# Nanobody design against a bacterial SEC-C motif domain protein

The target was a bacterial SEC-C motif domain protein: MYLSANKQPETAEKLMRSRYTAFCLGNVDYLISTLAPAQREPQEQAELTNTINNTKWLGLTVLNTNQGKKNDSVGYVEFEAIYQLKSNEPQQLHERSKFLKIDGKWFYVNGEILPGTKPQANQPCWCHSGKKFHKCHGK

The starting nanobody, numbered sequentially along its chain, was: QLQLVESGGGLVQAGGSLRLSCTASGSPDKMGWFRQGPGKEREFVAYINLIEGSTYYADSVKGRFTISRDNAKNTLYLQMNSLKSEDTAVYYCAAASVRRTRPTEVWGKGTRVTVSS

The two are predicted to dock like this:
Amino acid sequence: MYLSANKQPETAEKLMRSRYTAFCLGNVDYLISTLAPAQREPQEQAELTNTINNTKWLGLTVLNTNQGKKNDSVGYVEFEAIYQLKSNEPQQLHERSKFLKIDGKWFYVNGEILPGTKPQANQPCWCHSGKKFHKCHGK
Amino acid sequence: QLQLVESGGGLVQAGGSLRLSCTASGSPDKMGWFRQGPGKEREFVAYINLIEGSTYYADSVKGRFTISRDNAKNTLYLQMNSLKSEDTAVYYCAAASVRRTRPTEVWGKGTRVTVSS
């Protein structure tokens, strides 16, 4: 969710959720400022702008967290985001992301891409179509 | 930079078979096939997740088309059987990757498939 102007995310999970919101809203400056300084690349703004212009985000589910609480200095958040590119076919992004707390602020460092989750057959499909999994992507 | 080159399109009679190929210059996370028929929007055909090996097909081609890959040649295939006139389209190979929570996708130039009655 969008953060107020005077509030910093207190946990790695809150930072991750705020970055997802920033991707949805196209807030490139926020995404750069919350990326760990050592990870920033010269093309960061151009690449983020391209992603913003070509990606529609359909939803976010946090699957697990490890550390990343107020008093920690490292945290991991495992999530699945659903997105569409120009193709319009929904896709799963299942990522386990690493965060570091540097000078009292949380930053995104990097992430590991994992296989997309599989709901049980009679549960809603991950694509947010409203169909049960076995009648949609579970066929 | 990732580049995709399709081949294998052509003219085929209804009921026939054709195999499309797509060679990638890099290592994407996912690859797939899309098509655009005359006067229609581009539509999904099939994809394969190269990390886990899972496949997914559009309903209109399931049971007739098979997506596969040759790991040694970094090549994606689409085997098209029992072709119908409505399968006539330009077929595009696409590849997708995610870096730093940023999805990207790259498209080939397409290969034409014409199914004659």

All structures and binding effects below came from computational prediction rather than laboratory measurement.

## Tyr56His + Arg99Asn

The first variant replaced binder Tyr56, which rested against target His137, and binder Arg99, which formed salt bridges with target Glu41 and Glu47. When Tyr56His + Arg99Asn was introduced, predicted binding declined sharply.

The model found no reliable binding pose. Neutral asparagine cannot form salt bridges, a plausible cause, although the histidine may also have contributed. The starting design remained the parent sequence, the one on which further replacements were made.

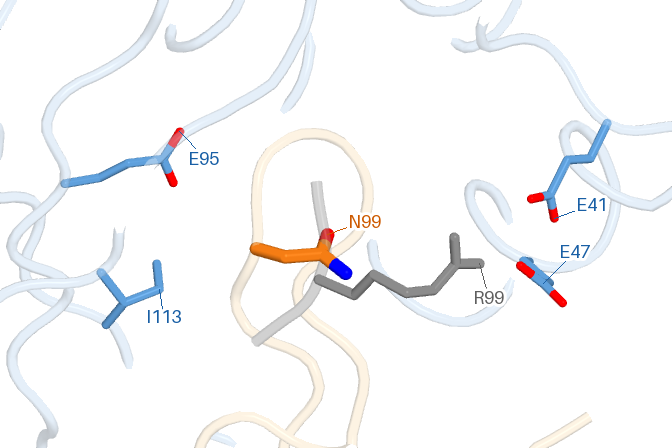
Arg99Asn near target Glu41 and Glu47, with the old side chain gray, the new one orange and target residues blue. These views use one predicted model apiece and draw its polar contacts as dashes; the text follows the consensus of the predictions, so the two can differ.

## Arg102Lys + Pro103Trp

Binder Arg102 lay against target Phe23, Leu48 and Thr51 and paired with Glu44 and Glu47, all helical residues. Binder Pro103 nestled against target Trp57, Tyr83 and Leu85. Arg102Lys + Pro103Trp was expected to weaken binding greatly.

No dependable complex emerged. Lysine kept the charge, so the bulk of tryptophan was a natural suspect, but the two effects were not separated.

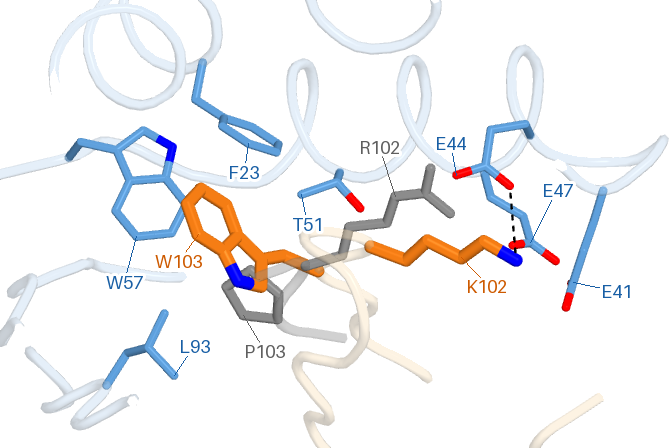
Arg102Lys + Pro103Trp with target Phe23, Glu44, Glu47, Thr51 and Trp57.

## Pro103Ser

This variant changed only the binder proline beside target Trp57, Tyr83 and Leu85. Engineered into the parent sequence, Pro103Ser severely loosened predicted binding.

The nanobody could no longer be placed with confidence. Serine is small, so crowding was an unlikely cause. Proline probably supplied both a nonpolar ring suited to its aromatic neighbours and a backbone restraint that shaped the binding loop.

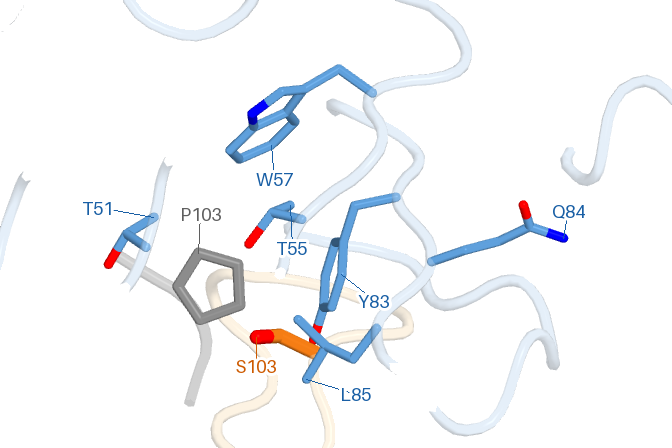
Pro103Ser overlaid on the parent's pose, beside target Trp57, Tyr83 and Leu85.

## Ile51Val

Binder Ile51 touched Ile113 on a target strand. The predicted affinity conferred by Ile51Val roughly equalled that of the parent sequence, which was retained.

Valine, shorter by one carbon, made no lasting contact with the target. This suggested that the original hydrophobic contact contributed little.

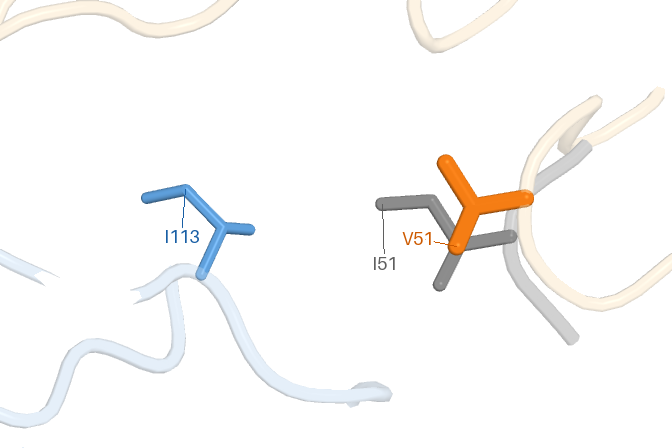
Ile51Val beside target Ile113.

## Arg100Gly

Binder Arg100 hydrogen-bonded to the backbone of target Gln39 and formed salt bridges with target Glu41 and Glu44. If Arg100Gly went ahead, the model indicated, the parent sequence would be by far the better binder.

The variant had no convincing pose. Glycine removed the positive side chain facing this acidic patch and added backbone flexibility, either of which could have been costly.

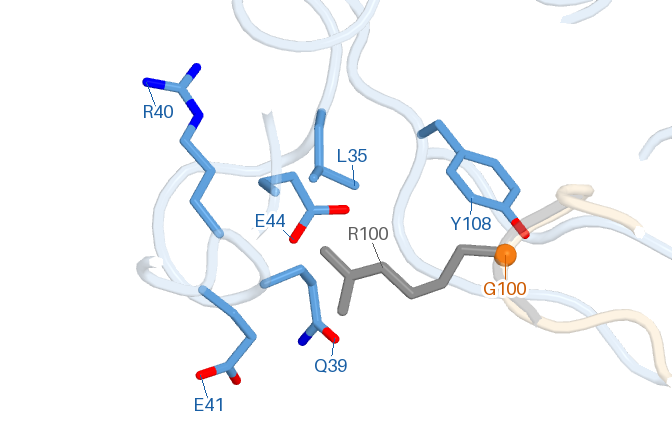
Arg100Gly with target Gln39, Glu41 and Glu44.

## Thr101Phe

Binder Thr101 contacted target Phe23 and Phe79 and hydrogen-bonded to target Glu95 and Tyr108. When Thr101Phe was introduced, predicted binding held about steady, and threonine was kept.

Phenylalanine gave up the hydrogen bonds but met target Phe23, Trp57 and Phe79. The pose shifted: binder Lys30, Phe34 and Tyr47 reached target Trp126, while binder Phe34, Phe44 and Tyr56 left target Ser87, Glu89 and His137, respectively. The new packing apparently offset the losses.

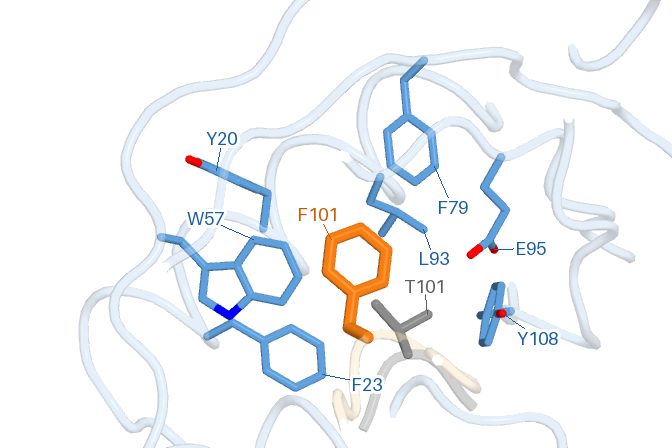
Thr101Phe among target Phe23, Trp57, Phe79, Glu95 and Tyr108.

## Glu52Leu

Binder Glu52 lay against target Pro115 and hydrogen-bonded to the backbone of target Gly116. Glu52Leu was expected to weaken binding substantially.

No trustworthy arrangement of the two proteins was found. A leucine side chain can pack against proline but cannot accept a hydrogen bond, so polarity or charge probably mattered here.

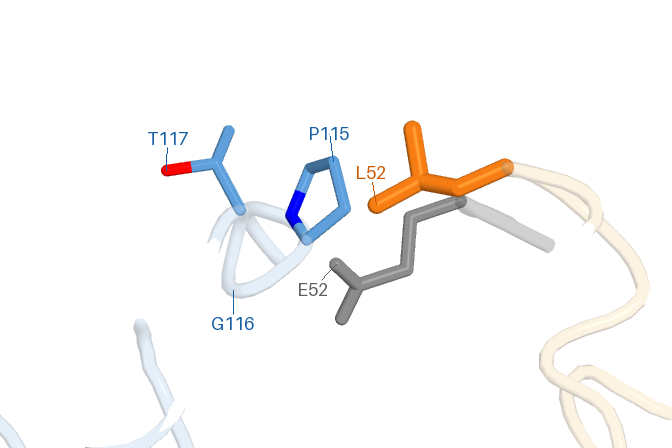
Glu52Leu beside target Pro115, Gly116 and Thr117.

## Tyr56Thr + Pro103Tyr

Binder Tyr56 contacted target His137, and binder Pro103 sat against target Trp57, Tyr83 and Leu85. Built into the parent sequence, Tyr56Thr + Pro103Tyr drastically loosened modelled binding.

The pose became uncertain. Given the result with Pro103Ser, losing proline may have been sufficient, which left the effect of shortening residue 56 unknown.

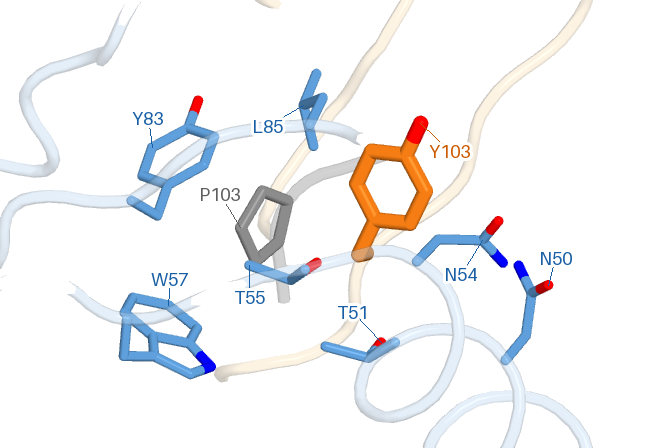
Pro103Tyr near target Trp57, Tyr83 and Leu85.

## Tyr47Phe + Arg102Trp

Binder Tyr47 only grazed target Glu89, Gln91 and His137, whereas binder Arg102 engaged target Phe23 and the helix carrying Glu44 and Glu47. The predicted affinity conferred by Tyr47Phe + Arg102Trp trailed far behind that of the parent sequence.

The model offered no credible complex. A broad, rigid indole may have fitted poorly where flexible arginine had lain, though removal of the tyrosine hydroxyl could not be dismissed.

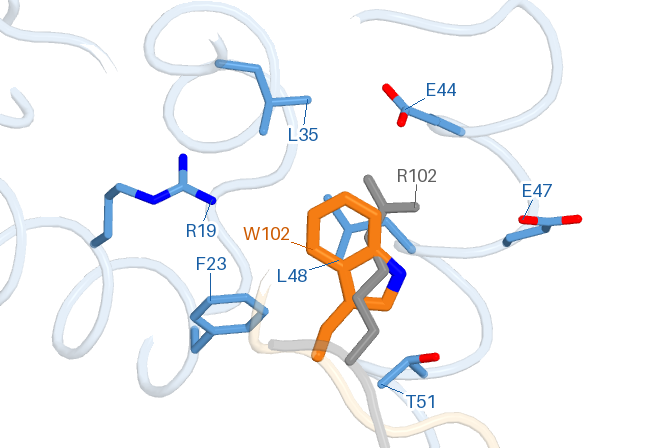
Arg102Trp with target Phe23, Glu44, Glu47, Leu48 and Thr51.

## Arg100Met + Arg102Lys

Both binder arginines paired with target Glu44, with Arg100 also reaching target Glu41 and Arg102 reaching target Glu47. Had Arg100Met + Arg102Lys been adopted, the parent sequence would have been much the better predicted binder.

No pose was well supported. Methionine retained length but lacked charge, which, alongside Arg100Gly, suggested a need for a positive group at position 100. Lysine's share was unresolved.

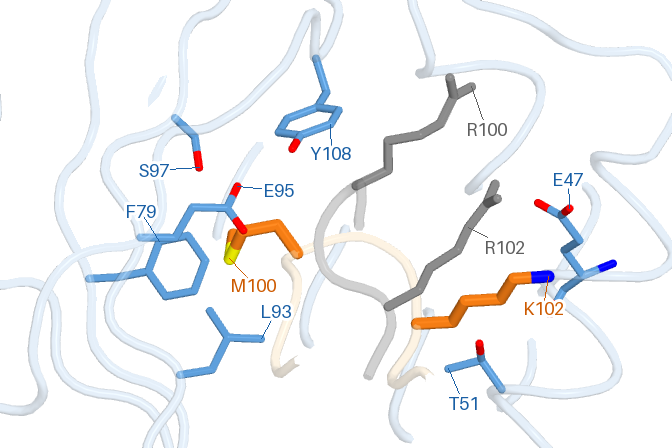
Arg100Met + Arg102Lys overlaid on the parent's pose, with target Glu47, Thr51, Glu95 and Tyr108.

## Arg99Ile + Arg102Gly

Binder Arg99 paired with target Glu41 and Glu47, and binder Arg102 with target Glu44 and Glu47. When Arg99Ile + Arg102Gly was introduced, computed binding fell steeply.

The nanobody's placement was unreliable. The pair withdrew positive charge from an acidic surface, and glycine left no side chain to cover target Phe23 and Leu48. Both losses may have counted.

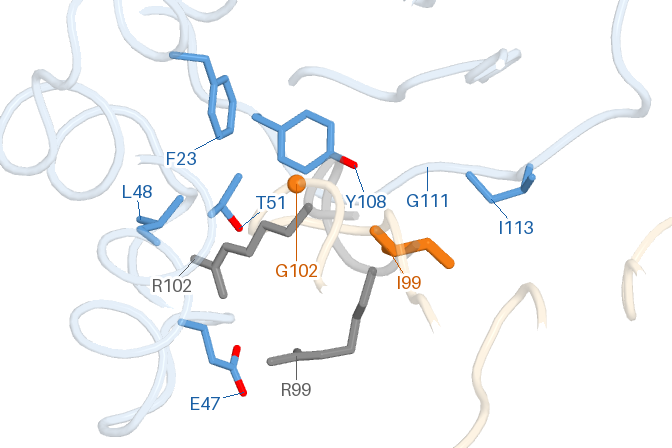
Arg99Ile + Arg102Gly with target Phe23, Glu47, Leu48 and Thr51.

## Val98Ile + Arg102Gln

Binder Val98 touched the target strand residues Leu93 and Ile113, while binder Arg102 combined helix packing with salt bridges. Val98Ile + Arg102Gln was expected to improve binding, and this variant became the parent sequence.

Isoleucine kept the same hydrophobic partners. Glutamine still lay against target Phe23, Leu48 and Thr51, but exchanged the salt bridges for hydrogen bonds to target Thr55 and the Thr51 backbone. Binder Arg99 gained a salt bridge to target Glu44 as binder Arg100 lost its bridge to Glu41, and binder Pro103 and Thr104 reached target Thr55 and Thr51, respectively.

Position 102 evidently did not require a charge in this setting. Fuller hydrophobic packing or the new hydrogen bonds could have explained the gain, but neither replacement was tested alone.

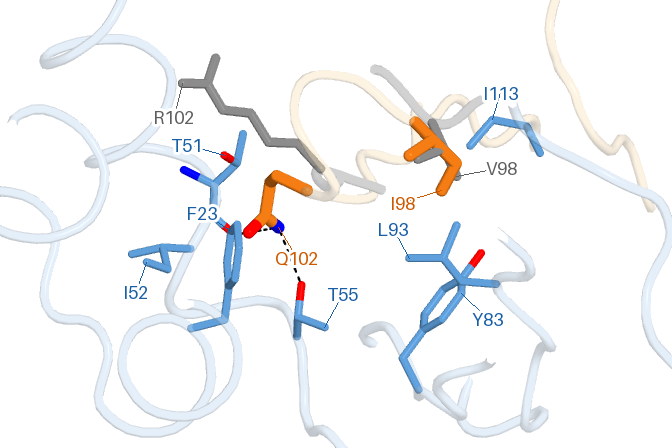
Val98Ile + Arg102Gln with target Phe23, Thr51, Thr55, Leu93 and Ile113.

## Thr55Ile + Thr101Ser

The binder's own Thr55 had no stable target contact, while its Thr101 touched target Phe23 and Phe79 and hydrogen-bonded to Glu95. Engineered into the new parent sequence, Thr55Ile + Thr101Ser loosened predicted binding and was set aside.

Serine kept the hydrogen bond but lost the aromatic contacts, presumably for lack of threonine's methyl group. Binder Gln102 also lost its hydrogen bonds. These losses may have outweighed binder Arg100's added contacts with target Gln39 and Glu41, although neither replacement could be blamed individually.

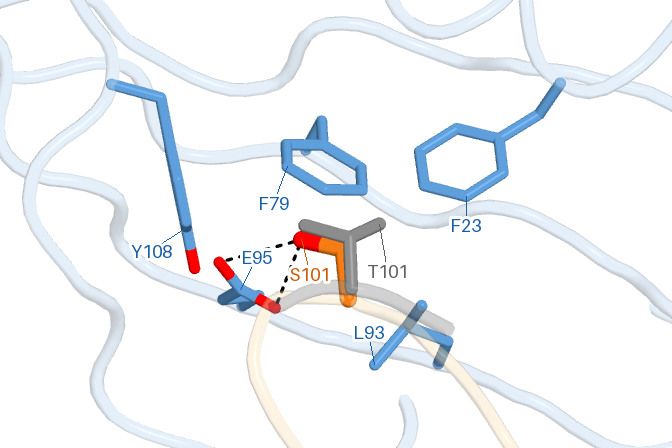
Thr101Ser near target Phe23, Phe79 and Glu95.

## Ala96Ile

Binder Ala96 made no consistent contact with the target. The predicted affinity conferred by Ala96Ile exceeded that of the parent sequence, and the replacement was carried forward.

Isoleucine reached target Leu85 and Gln91, probably filling space that alanine had left empty. Nearby, binder Arg100 gained contacts with target Gln39 and Glu41, and the backbone of binder Thr101 bonded to target Glu95. Binder Arg99 lost its bridge to target Glu44, and binder Gln102 its bonds to target Thr55 and the Thr51 backbone, so those interactions seemed dispensable.

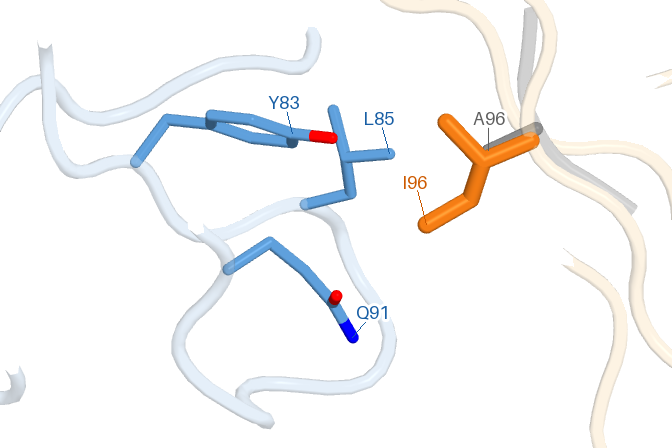
Ala96Ile beside target Tyr83, Leu85 and Gln91.

## Arg99His + Glu105Met

Binder Arg99 formed salt bridges with target Glu41 and Glu47. Binder Glu105 rested on target Leu85 and hydrogen-bonded to the side chain and backbone of Ser87 in the same loop. If Arg99His + Glu105Met went ahead, the parent sequence was predicted to remain the better binder.

Histidine only brushed target Glu41. Methionine touched target Leu85 and Asn88 without the hydrogen bonds, and binder Trp107 parted from target Ser87. Lost polar interactions at either site could have explained the decline.

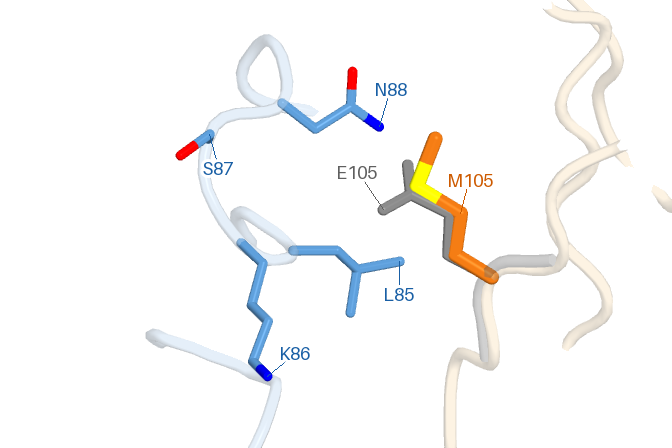
Glu105Met along target Leu85, Lys86, Ser87 and Asn88.

## Thr101Ser

Binder Thr101 contacted target Phe23 and Phe79 and bonded to target Glu95 through both side chain and backbone. When Thr101Ser alone was introduced, predicted binding stayed about level, and the parent sequence was kept.

Serine retained only the side-chain hydrogen bond, while binder Arg99 gained a salt bridge to target Glu44. The methyl group's packing therefore appeared modest in value, or readily compensated, in this background.

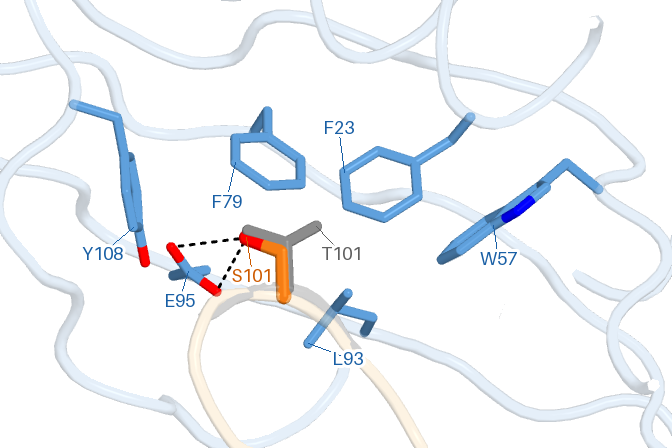
Thr101Ser among target Phe23, Trp57, Phe79 and Glu95.

## Tyr47Pro + Ile96Leu

Binder Tyr47 now lay against target Glu89 and Gln91, and binder Ile96 against target Leu85 and Gln91. Tyr47Pro + Ile96Leu was expected to weaken binding and was not adopted.

Proline made no persistent target contact, and leucine merely skimmed target Tyr83, Leu85 and Gln91. Leucine's different branching may have fitted less well, while proline removed an aromatic surface and may have strained the nanobody framework.

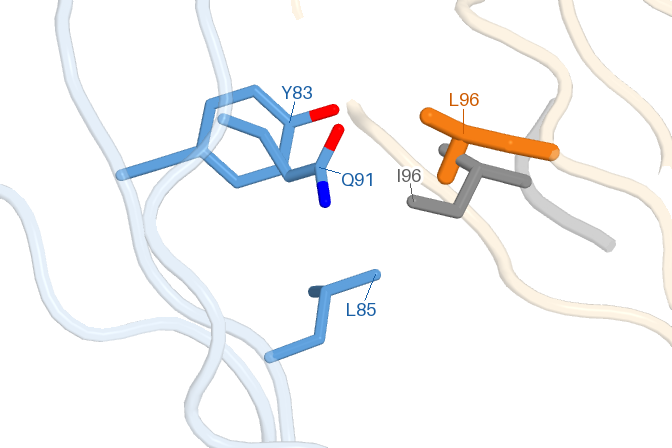
Ile96Leu beside target Tyr83, Leu85 and Gln91.

## Thr55Ile

Binder Thr55 still lacked a regular partner on the target. Engineered into the parent sequence, Thr55Ile roughly preserved predicted binding and was not carried forward.

Isoleucine found no partner either, and binder Tyr47 lost contact with target Glu89. Thus Thr55Ile and Thr101Ser were each tolerated alone, despite their earlier decline together. The contacts did not settle whether this reflected the combination itself or the absence of Ile96 from the earlier parent.

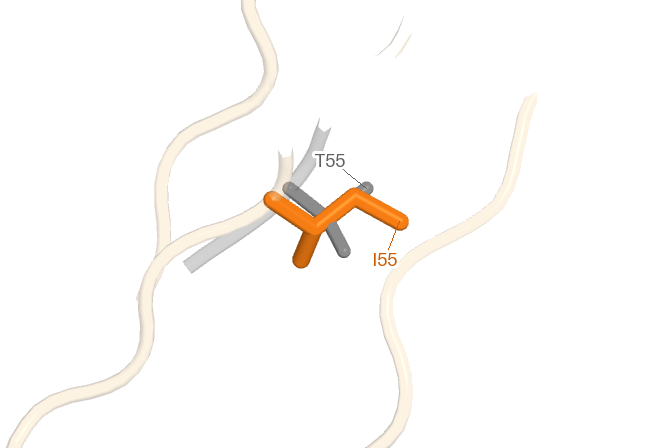
Thr55Ile on the binder, with no target residue near enough to be drawn.

## Ala96Ile + Val98Ile + Arg102Gln

The best design overall carried these three replacements. It was predicted to bind far better than the starting nanobody, with moderate confidence in its modelled interface.

Its sequence was: QLQLVESGGGLVQAGGSLRLSCTASGSPDKMGWFRQGPGKEREFVAYINLIEGSTYYADSVKGRFTISRDNAKNTLYLQMNSLKSEDTAVYYCAAISIRRTQPTEVWGKGTRVTVSS

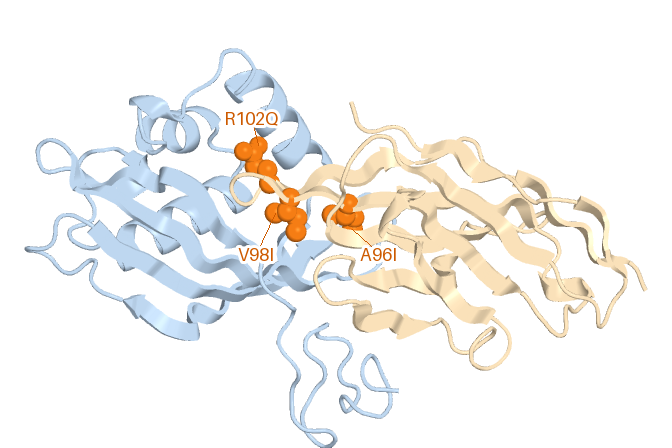
The whole final complex, with the target pale blue, the binder pale orange and the side chains of Ile96, Ile98 and Gln102 as orange spheres.

## What this target wants from a binder

The predictions favored an interface carried mainly by binder residues 96 to 105. Branched hydrophobic side chains suited position 96, against target Leu85 and Gln91, and position 98, against target Leu93 and Ile113. Arginines at 99 and 100 complemented the acidic patch of target Glu41, Glu44 and Glu47. Glutamine at 102, introduced together with Ile98, suited the surface around target Phe23, Leu48 and Thr51, and proline at 103 fitted target Trp57, Tyr83 and Leu85.

Glutamate was favored at binder position 52, beside target Pro115, and less certainly at 105, where it bonded to target Ser87. Position 101 tolerated threonine, phenylalanine or, with Ile96 present, serine. The single replacements at binder positions 51 and 55 made little difference.

The clearest changes to avoid were Pro103Ser, Arg100Gly and Glu52Leu, each of which greatly weakened predicted binding on its own. Every variant lacking Arg99 or Tyr56, or carrying lysine, tryptophan or glycine at 102, also fared worse, although that evidence came only from paired replacements.